Side-chain substitutions in a nanobody directed at a Microbacteriaceae imine deaminase

The target is a reactive intermediate/imine deaminase from Microbacteriaceae. The site addressed by the binder, a nanobody (VHH), is formed by loops rich in glycine, alanine and proline.

Target sequence: MTMKPLFTAEAPAPGGAYSQAMLAGDYIFTAGQVGLNPQTGETPADFREEVRQALANLRSVLAEGGADLNDVVRTMCLLTDIGNFAVFNEEYAAAFGEHRPARSTFGIALAGGFTVEIEAIAYTGGR

Starting nanobody sequence: QVQLVESGGGLVRPGGSLRLSCAASGSSFIINVMGWYRQAPGKQRELVARIDIDGRIDYADSVKGRFTISRDNAKNAVYLQMNSLKPEDTAVYYCNALSDAVGLLNYWGQGTQVTVSS

Predicted complex (target, then binder):
Amino acid sequence: MTMKPLFTAEAPAPGGAYSQAMLAGDYIFTAGQVGLNPQTGETPADFREEVRQALANLRSVLAEGGADLNDVVRTMCLLTDIGNFAVFNEEYAAAFGEHRPARSTFGIALAGGFTVEIEAIAYTGGR
Amino acid sequence: QVQLVESGGGLVRPGGSLRLSCAASGSSFIINVMGWYRQAPGKQRELVARIDIDGRIDYADSVKGRFTISRDNAKNAVYLQMNSLKPEDTAVYYCNALSDAVGLLNYWGQGTQVTVSS
Repeated sequence: MTMKPLFTAEAPAPGGAYSQAMLAGDYIFTAGQVGLNPQTGETPADFREEVRQALANLRSVLAEGGADLNDVVRTMCLLTDIGNFAVFNEEYAAAFGEHRPARSTFGIALAGGFTVEIEAIAYTGGR
Repeated sequence: QVQLVESGGGLVRPGGSLRLSCAASGSSFIINVMGWYRQAPGKQRELVARIDIDGRIDYADSVKGRFTISRDNAKNAVYLQMNSLKPEDTAVYYCNALSDAVGLLNYWGQGTQVTVSS
């Protein structure tokens, strides 16, 4: 199995000792994506917009490995306030459409003032 | 607590050059990503250039070939050499640092004005 780190300027650059994603055979494993806009350097103040930005960053990292959201088989969704779940879920559902990856959603502390973080595993082997 | 201090801005004629400097203080670690964003009046802030600890560099299309970013890891400093300046480069330039030493942290300088005019 060949492993390759993925990098795109269309998602936040890694701030530490990690890759935006790892390609391993037919699988892509992404780092958690936060709502930082790589083009402006800013995070939206509105939670809904922060979720949209995190999903856009996830799309960008997946695209670097030749995948899109329809290839995602698992997500892990981290929220600092679980009371925001309904808004999060609306934006998540809109992004994935009729596709339903396996999902865990947690209430948990996040650094840096971010309120949402999303990581994913994608599979491209049946395409 | 990281603080970023920019310097080197000013007024310059079209075709001229400026060198921006930014140093981070209050950090006991080498910052992984440093860079420059700019904001012209009435415009959204935009990436100009960024450089990571391994030397990977990304430039905005509008500055490629004219601007050069570099860094000094020992000083946690980042530099932007701006050549062939145009009036369209007029903006406040902000130093930015991204570090994940204790979770992802995004730091901003106060900004330095660059004005390119006759």

Numbering runs sequentially along each chain and follows no antibody scheme. The site comprises target F7, A9 and P12 to Y18; target V34, L36 and P38 to T43; and target A111, G112 and F114. The starting nanobody meets these loops with all three complementarity-determining regions (CDRs) and part of its framework. Below, residues belong to the binder unless assigned to the target.

All structures are predicted, and every change in binding is a computational model's assessment of those interfaces, not a measurement. Each variant is built on the running best, the most favorable design up to that point, and compared with it.

Variant 1. The predicted effect of A101G is a stronger interaction with the target. Neither alanine nor glycine makes a steady target contact at this CDR3 position. Nearby, D100 exchanges its contact with target Y18 for one with target G16, and L104 eases away from target F114. Glycine may let the loop adopt a more comfortable backbone conformation, although the contacts alone do not explain the gain. A101G is carried forward.

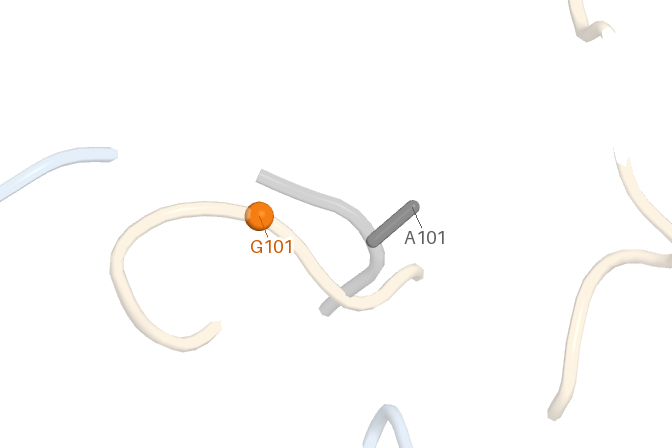
The A101G site, with the old residue in gray and the new in orange; target residues, blue in close-ups, are too distant to be drawn here. Only one of the repeated predictions is pictured each time, with dashes for its possible hydrogen bonds; the text follows the consensus of the predictions, so the two can differ.

Variant 2. Grafting S99I+V102I onto the running best loosens its modelled grip on the target. In CDR3, position 99 only grazes target G15, as either serine or isoleucine. I102 keeps the main-chain hydrogen bond that valine makes with target A111 and adds packing against that residue. With no contact lost, the decline has no evident cause at the interface; extra bulk may strain the loop at either position. The pair is not retained.

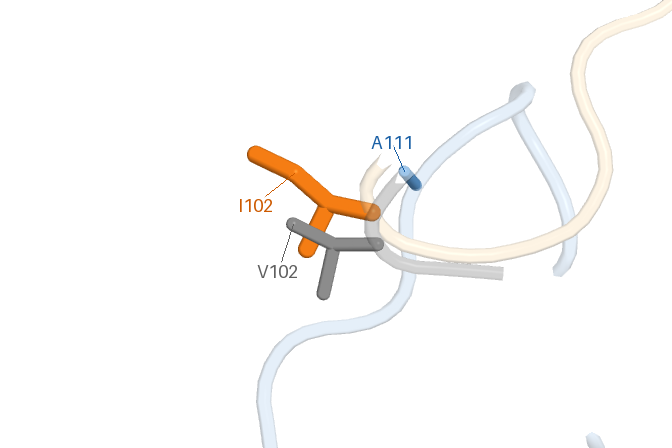
The V102I substitution beside target A111.

Variant 3. As a result of L104R, predicted affinity decreases. L104, in CDR3, lies in light contact with a largely nonpolar patch that includes target Y18, V34, L36 and F114. The arginine cannot be placed reliably, so its contacts are unknown. A long, charged side chain is plausibly a poor match for these surroundings, and leucine stays.

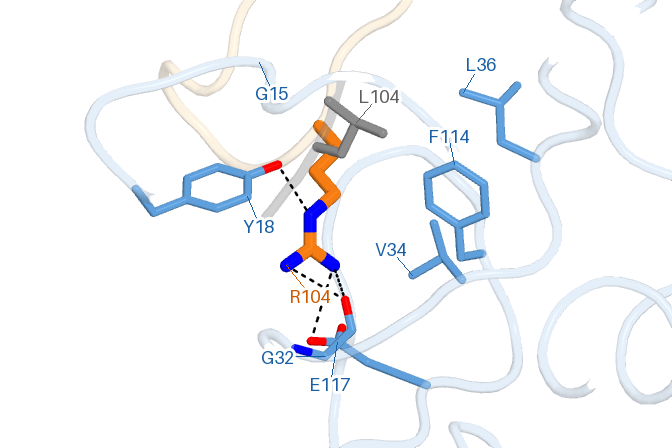
L104R among target G15, Y18, G32, V34, L36, F114 and E117.

Variant 4. The computed affinity of the L105M+N106Q variant, set against the running best, comes out far ahead. Both positions are in CDR3. Where L105 rests against target A111, methionine covers target G112 as well. Q106 preserves the hydrogen bond from asparagine to the backbone of target G41 and, being one methylene longer, also reaches target L36. In the framework, R45 gains a hydrogen bond to the backbone of target T40. The longer, flexible side chains appear to extend the interface without sacrificing existing contacts, although their contributions cannot be separated. Both are carried forward.

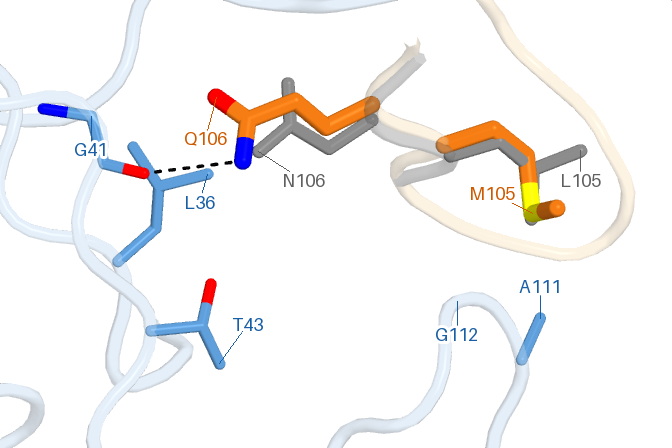
L105M+N106Q with target L36, G41, T43, A111 and G112.

Variant 5. The main finding for L98Y+V102L is a much weaker predicted interaction. In CDR3, L98 lightly touches target A13, G15 and L36, whereas tyrosine presses against them and hydrogen-bonds to the backbone of target A13. D100 also gains contact with target G15. However, L102 sits more loosely against target A111 than valine does, M105 loses its packing there, and Q106 loses target L36. The aromatic ring may win its contacts at the expense of its neighbors, but V102L could also be responsible. Neither is kept.

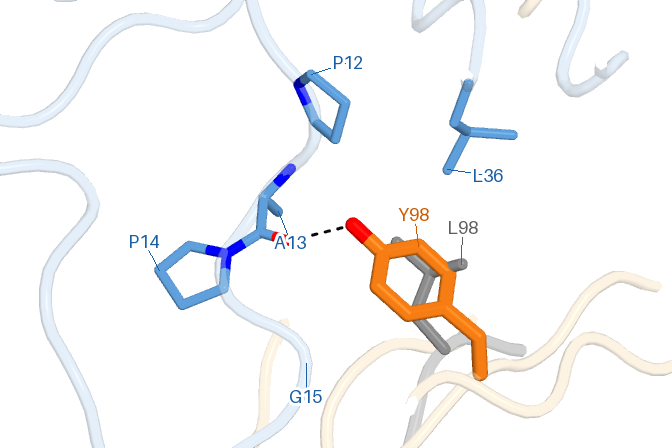
L98Y beside target P12, A13, P14, G15 and L36.

Variant 6. Introducing D58F into the running best leaves its predicted grip on the target about the same. This CDR2 aspartate skims target F7 and A9, and phenylalanine settles more closely against the latter. Elsewhere, R50 gains contact with target A13, L104 gains contact with target V34, and V102 forms a main-chain hydrogen bond with target A111. These additions bring no clear benefit, so a fuller set of contacts need not mean a more favorable interface. D58 is retained.

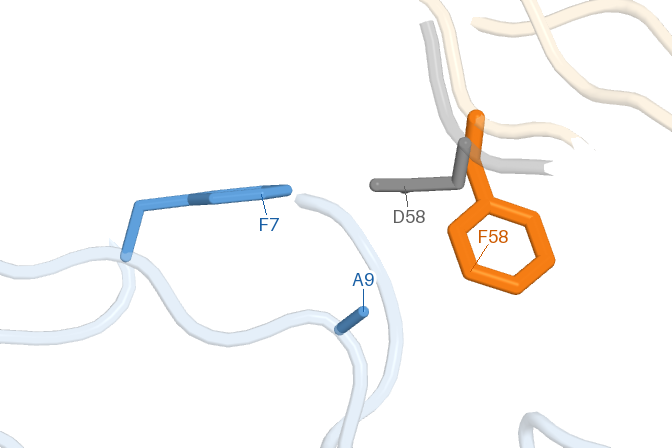
D58F next to target F7 and A9.

Variant 7. With R50L+L98Y, computed affinity falls sharply. R50, in CDR2, hydrogen-bonds to the backbone of target A9 and P38; leucine has no side-chain donor and makes no lasting contact. Y98 again bonds to the backbone of target A13 and lies against target A13 and G15, while D100 gains contact with target G15. The bond from R45 to target T40 and the contact of Q106 with target L36 both disappear. Losing the arginine's hydrogen bonds is a plausible cost, but L98Y is also present in variant 5 and could account for much of the decline. The pair is discarded.

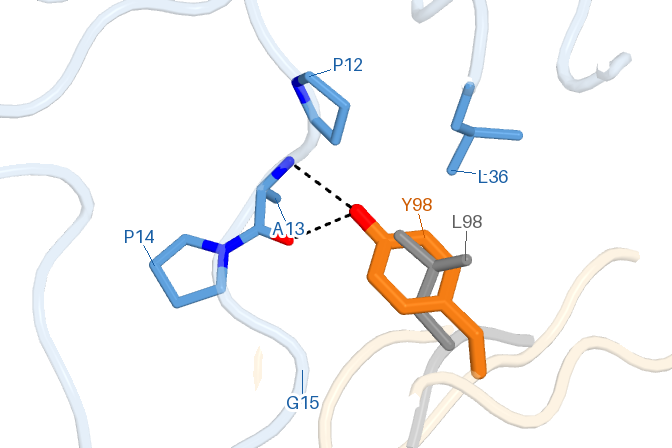
The L98Y substitution with target P12, A13, P14, G15 and L36.

Variant 8. The modelled affinity of the L104F+Q106Y variant comes out far behind that of the running best. These CDR3 substitutions remove the leucine facing the nonpolar patch and the glutamine that links target L36 and G41. The placement of both new rings is too uncertain for contacts to be assigned. Crowding is a reasonable inference, though it cannot be traced to either position. The running best is unchanged.

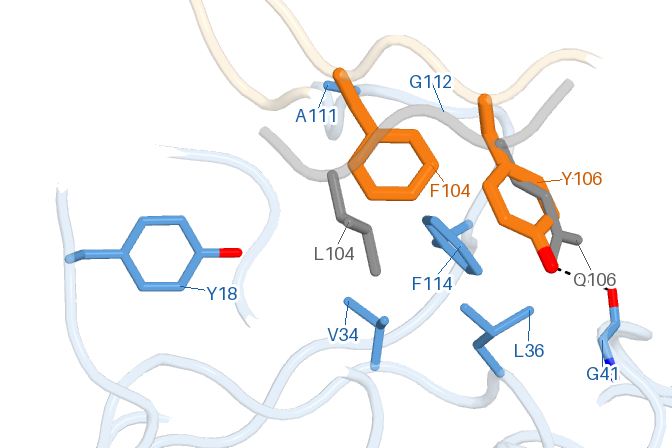
L104F+Q106Y with target Y18, V34, L36, G41, A111, G112 and F114.

Variant 9. The expected effect of D100Q is a weaker interaction with the target. Both residues at this CDR3 position make a main-chain hydrogen bond with target G15 and lie against target G16, so the contacts do not explain the difference. The charge or shorter reach of aspartate may help to hold the loop in shape. D100 stays.

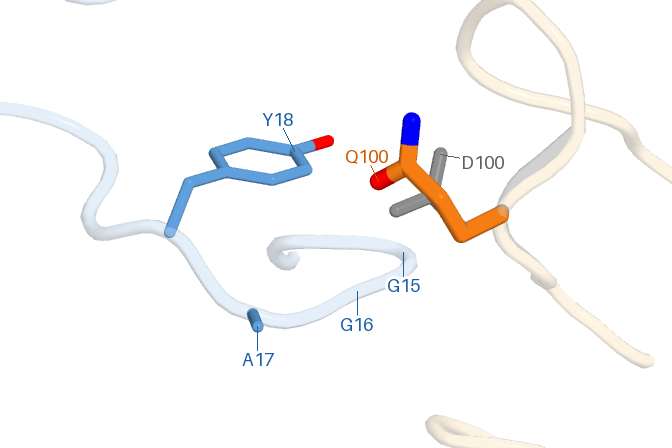
D100Q alongside target G15, G16, A17 and Y18.

Variant 10. Placing L104E on the running best greatly loosens its predicted hold on the target. Of the light contacts that leucine spreads across the nonpolar patch, glutamate keeps only a faint one with target G112, and M105 loses its packing against target A111. Moving a carboxylate from water into nonpolar surroundings is costly, which probably accounts for the withdrawal. The substitution is dropped.

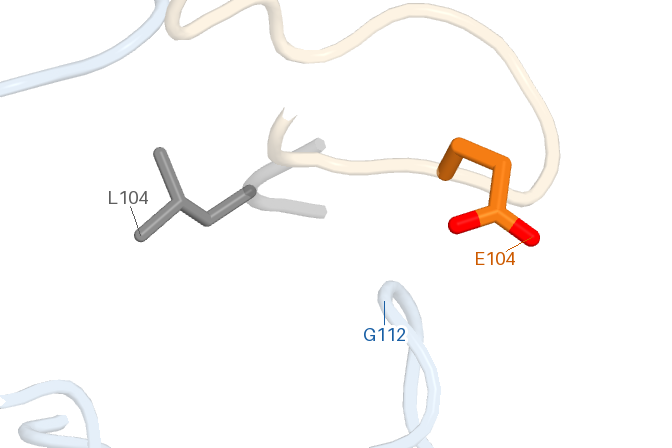
L104E near target G112, with the previous binder superimposed on the new pose.

Variant 11. As a result of N32K, predicted affinity decreases steeply. N32, in CDR1, hydrogen-bonds to the backbone of target P14 and rests against target G15. Lysine lies along target G15 and G16 but lacks the hydrogen bond. The short amide seems well spaced for this exposed backbone, and added surface contact apparently does not replace it. N32 is retained.

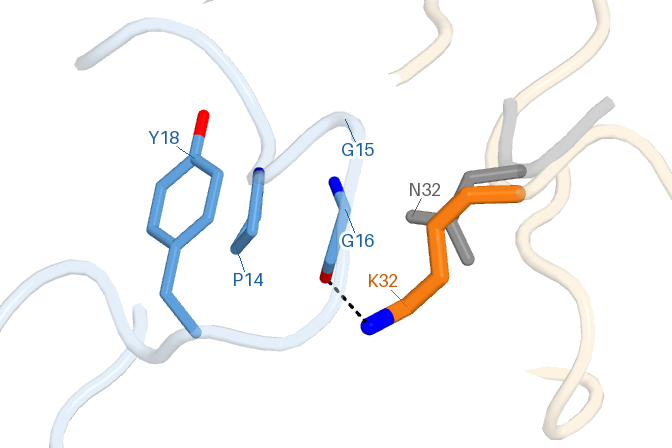
N32K with target P14, G15, G16 and Y18.

Variant 12. Set against the running best, the V102G variant comes out ahead in computed affinity. Removing this CDR3 side chain reduces its packing against target A111 to a light touch, while L104 moves into firmer contact with target V34. As with A101G, greater backbone freedom may let the loop seat better. This reading is compatible with the declines in variants 2 and 5, where larger residues at 102 accompany other substitutions. V102G is carried forward.

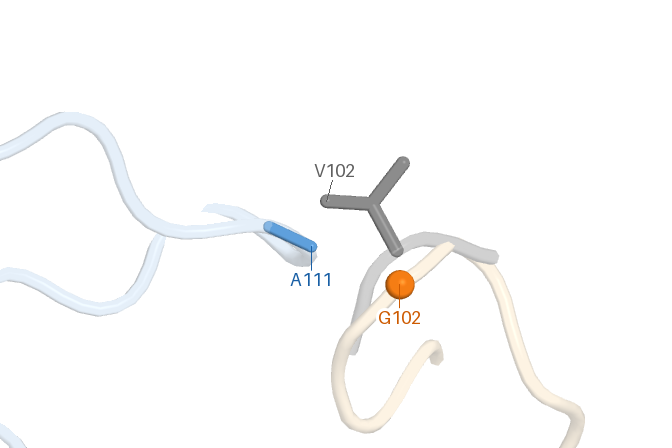
V102G beside target A111.

Variant 13. The finding for S99Y+Q106N is a weaker modelled interaction. Within CDR3, tyrosine at 99 merely brushes target G15, as serine does. Asparagine at 106 keeps the bond to the backbone of target G41 but falls short of target L36. Also lost are the bond from R45 to target T40 and the packing of D100 and L104 against target G16 and V34, respectively. The result fits a role for glutamine's extra length, although S99Y may share the cost. Neither substitution is kept.

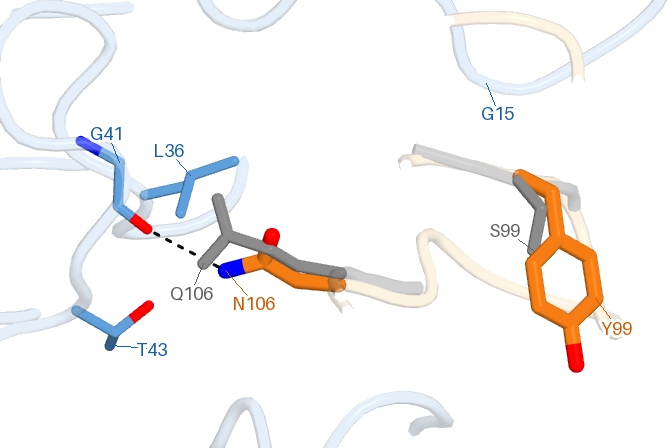
S99Y+Q106N with target G15, L36, G41 and T43.

Variant 14. Grafting L98Q onto the running best loosens its computed grip by a wide margin. Glutamine makes the same slight contacts with target A13, G15 and L36 as the CDR3 leucine, so the visible changes lie elsewhere. Framework Y37 and R45 lose their hydrogen bonds to the backbone of target P38 and T40, respectively. L104 shifts from target V34 to target F114, and R50 gains a bond to the backbone of target A9. Leucine may act as a nonpolar spacer that positions its neighbors, a role that polar glutamine, and perhaps bulky tyrosine, would fill poorly. L98 stays.

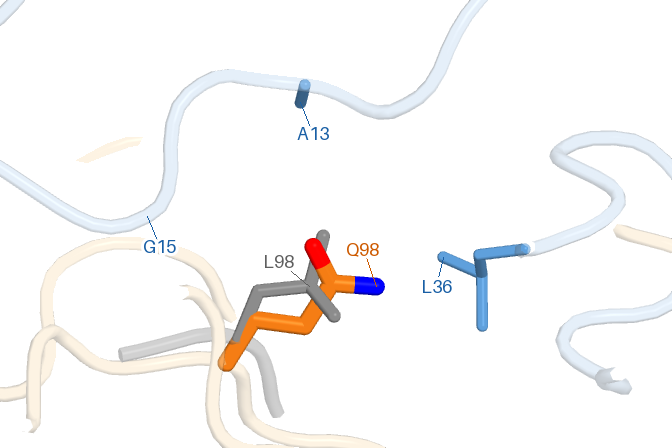
L98Q facing target A13, G15 and L36.

Variant 15. With L104N, expected affinity drops greatly. The CDR3 leucine rests against target V34, whereas asparagine contacts target F114 instead. M105 loses its packing against target A111 and G112, and Q106 loses target L36. Together with the arginine and glutamate variants, this suggests that a nonpolar residue at 104 seats the adjoining stretch of CDR3. Leucine is retained.

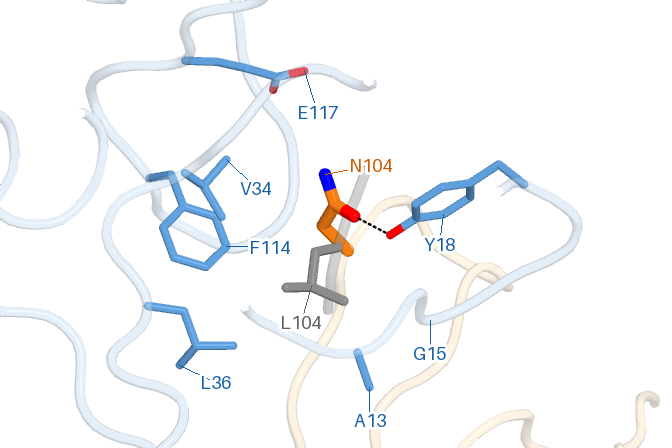
L104N among target A13, G15, Y18, V34, L36, F114 and E117.

The best design overall is variant 12, which carries A101G+V102G+L105M+N106Q. It is predicted to bind far better than the starting nanobody, and its interface is modelled with confidence.

Final nanobody sequence: QVQLVESGGGLVRPGGSLRLSCAASGSSFIINVMGWYRQAPGKQRELVARIDIDGRIDYADSVKGRFTISRDNAKNAVYLQMNSLKPEDTAVYYCNALSDGGGLMQYWGQGTQVTVSS

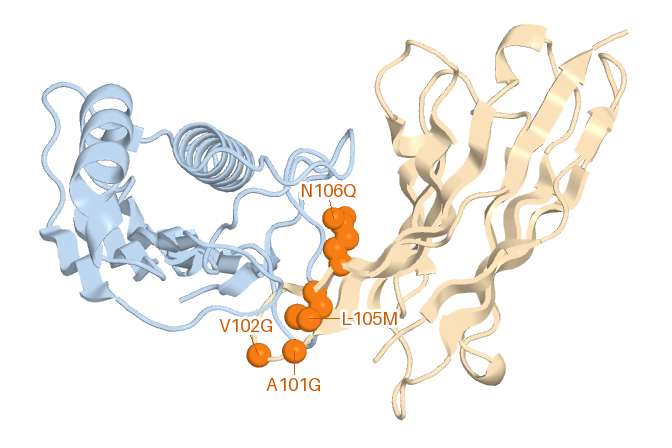
The whole final complex, with the target in pale blue, the binder in pale orange and the side chains that differ from the start as orange spheres.

The predictions favor a binder that hydrogen-bonds to the exposed backbone of the target's loops and covers the adjacent nonpolar surface with side chains of moderate bulk. They favor a short amide at 32 for target P14, glutamine at 106 for target G41 and L36, and methionine at 105 for target A111 and G112, with the benefit of the last two shown only as a pair. Leucine is preferred at 98 and 104, even where its contacts look slight, as are aspartate at 100 and glycine at 101 and 102.

The rest of the modelled interface lies mostly along target P38 to E42, which is held by Y37, Q44, R45, L47, R50 and W108, including a salt bridge from R45 to target E42. R56 covers target F7. None of these binder residues is varied alone, so the case for keeping them rests mainly on their contacts.

The predictions disfavor charged or polar residues at 104, glutamine at 98 or 100, and lysine at 32. On the weaker evidence of paired substitutions, they also disfavor aromatic rings at 98, 104 and 106, added bulk at 99 and 102, and the loss of arginine at 50.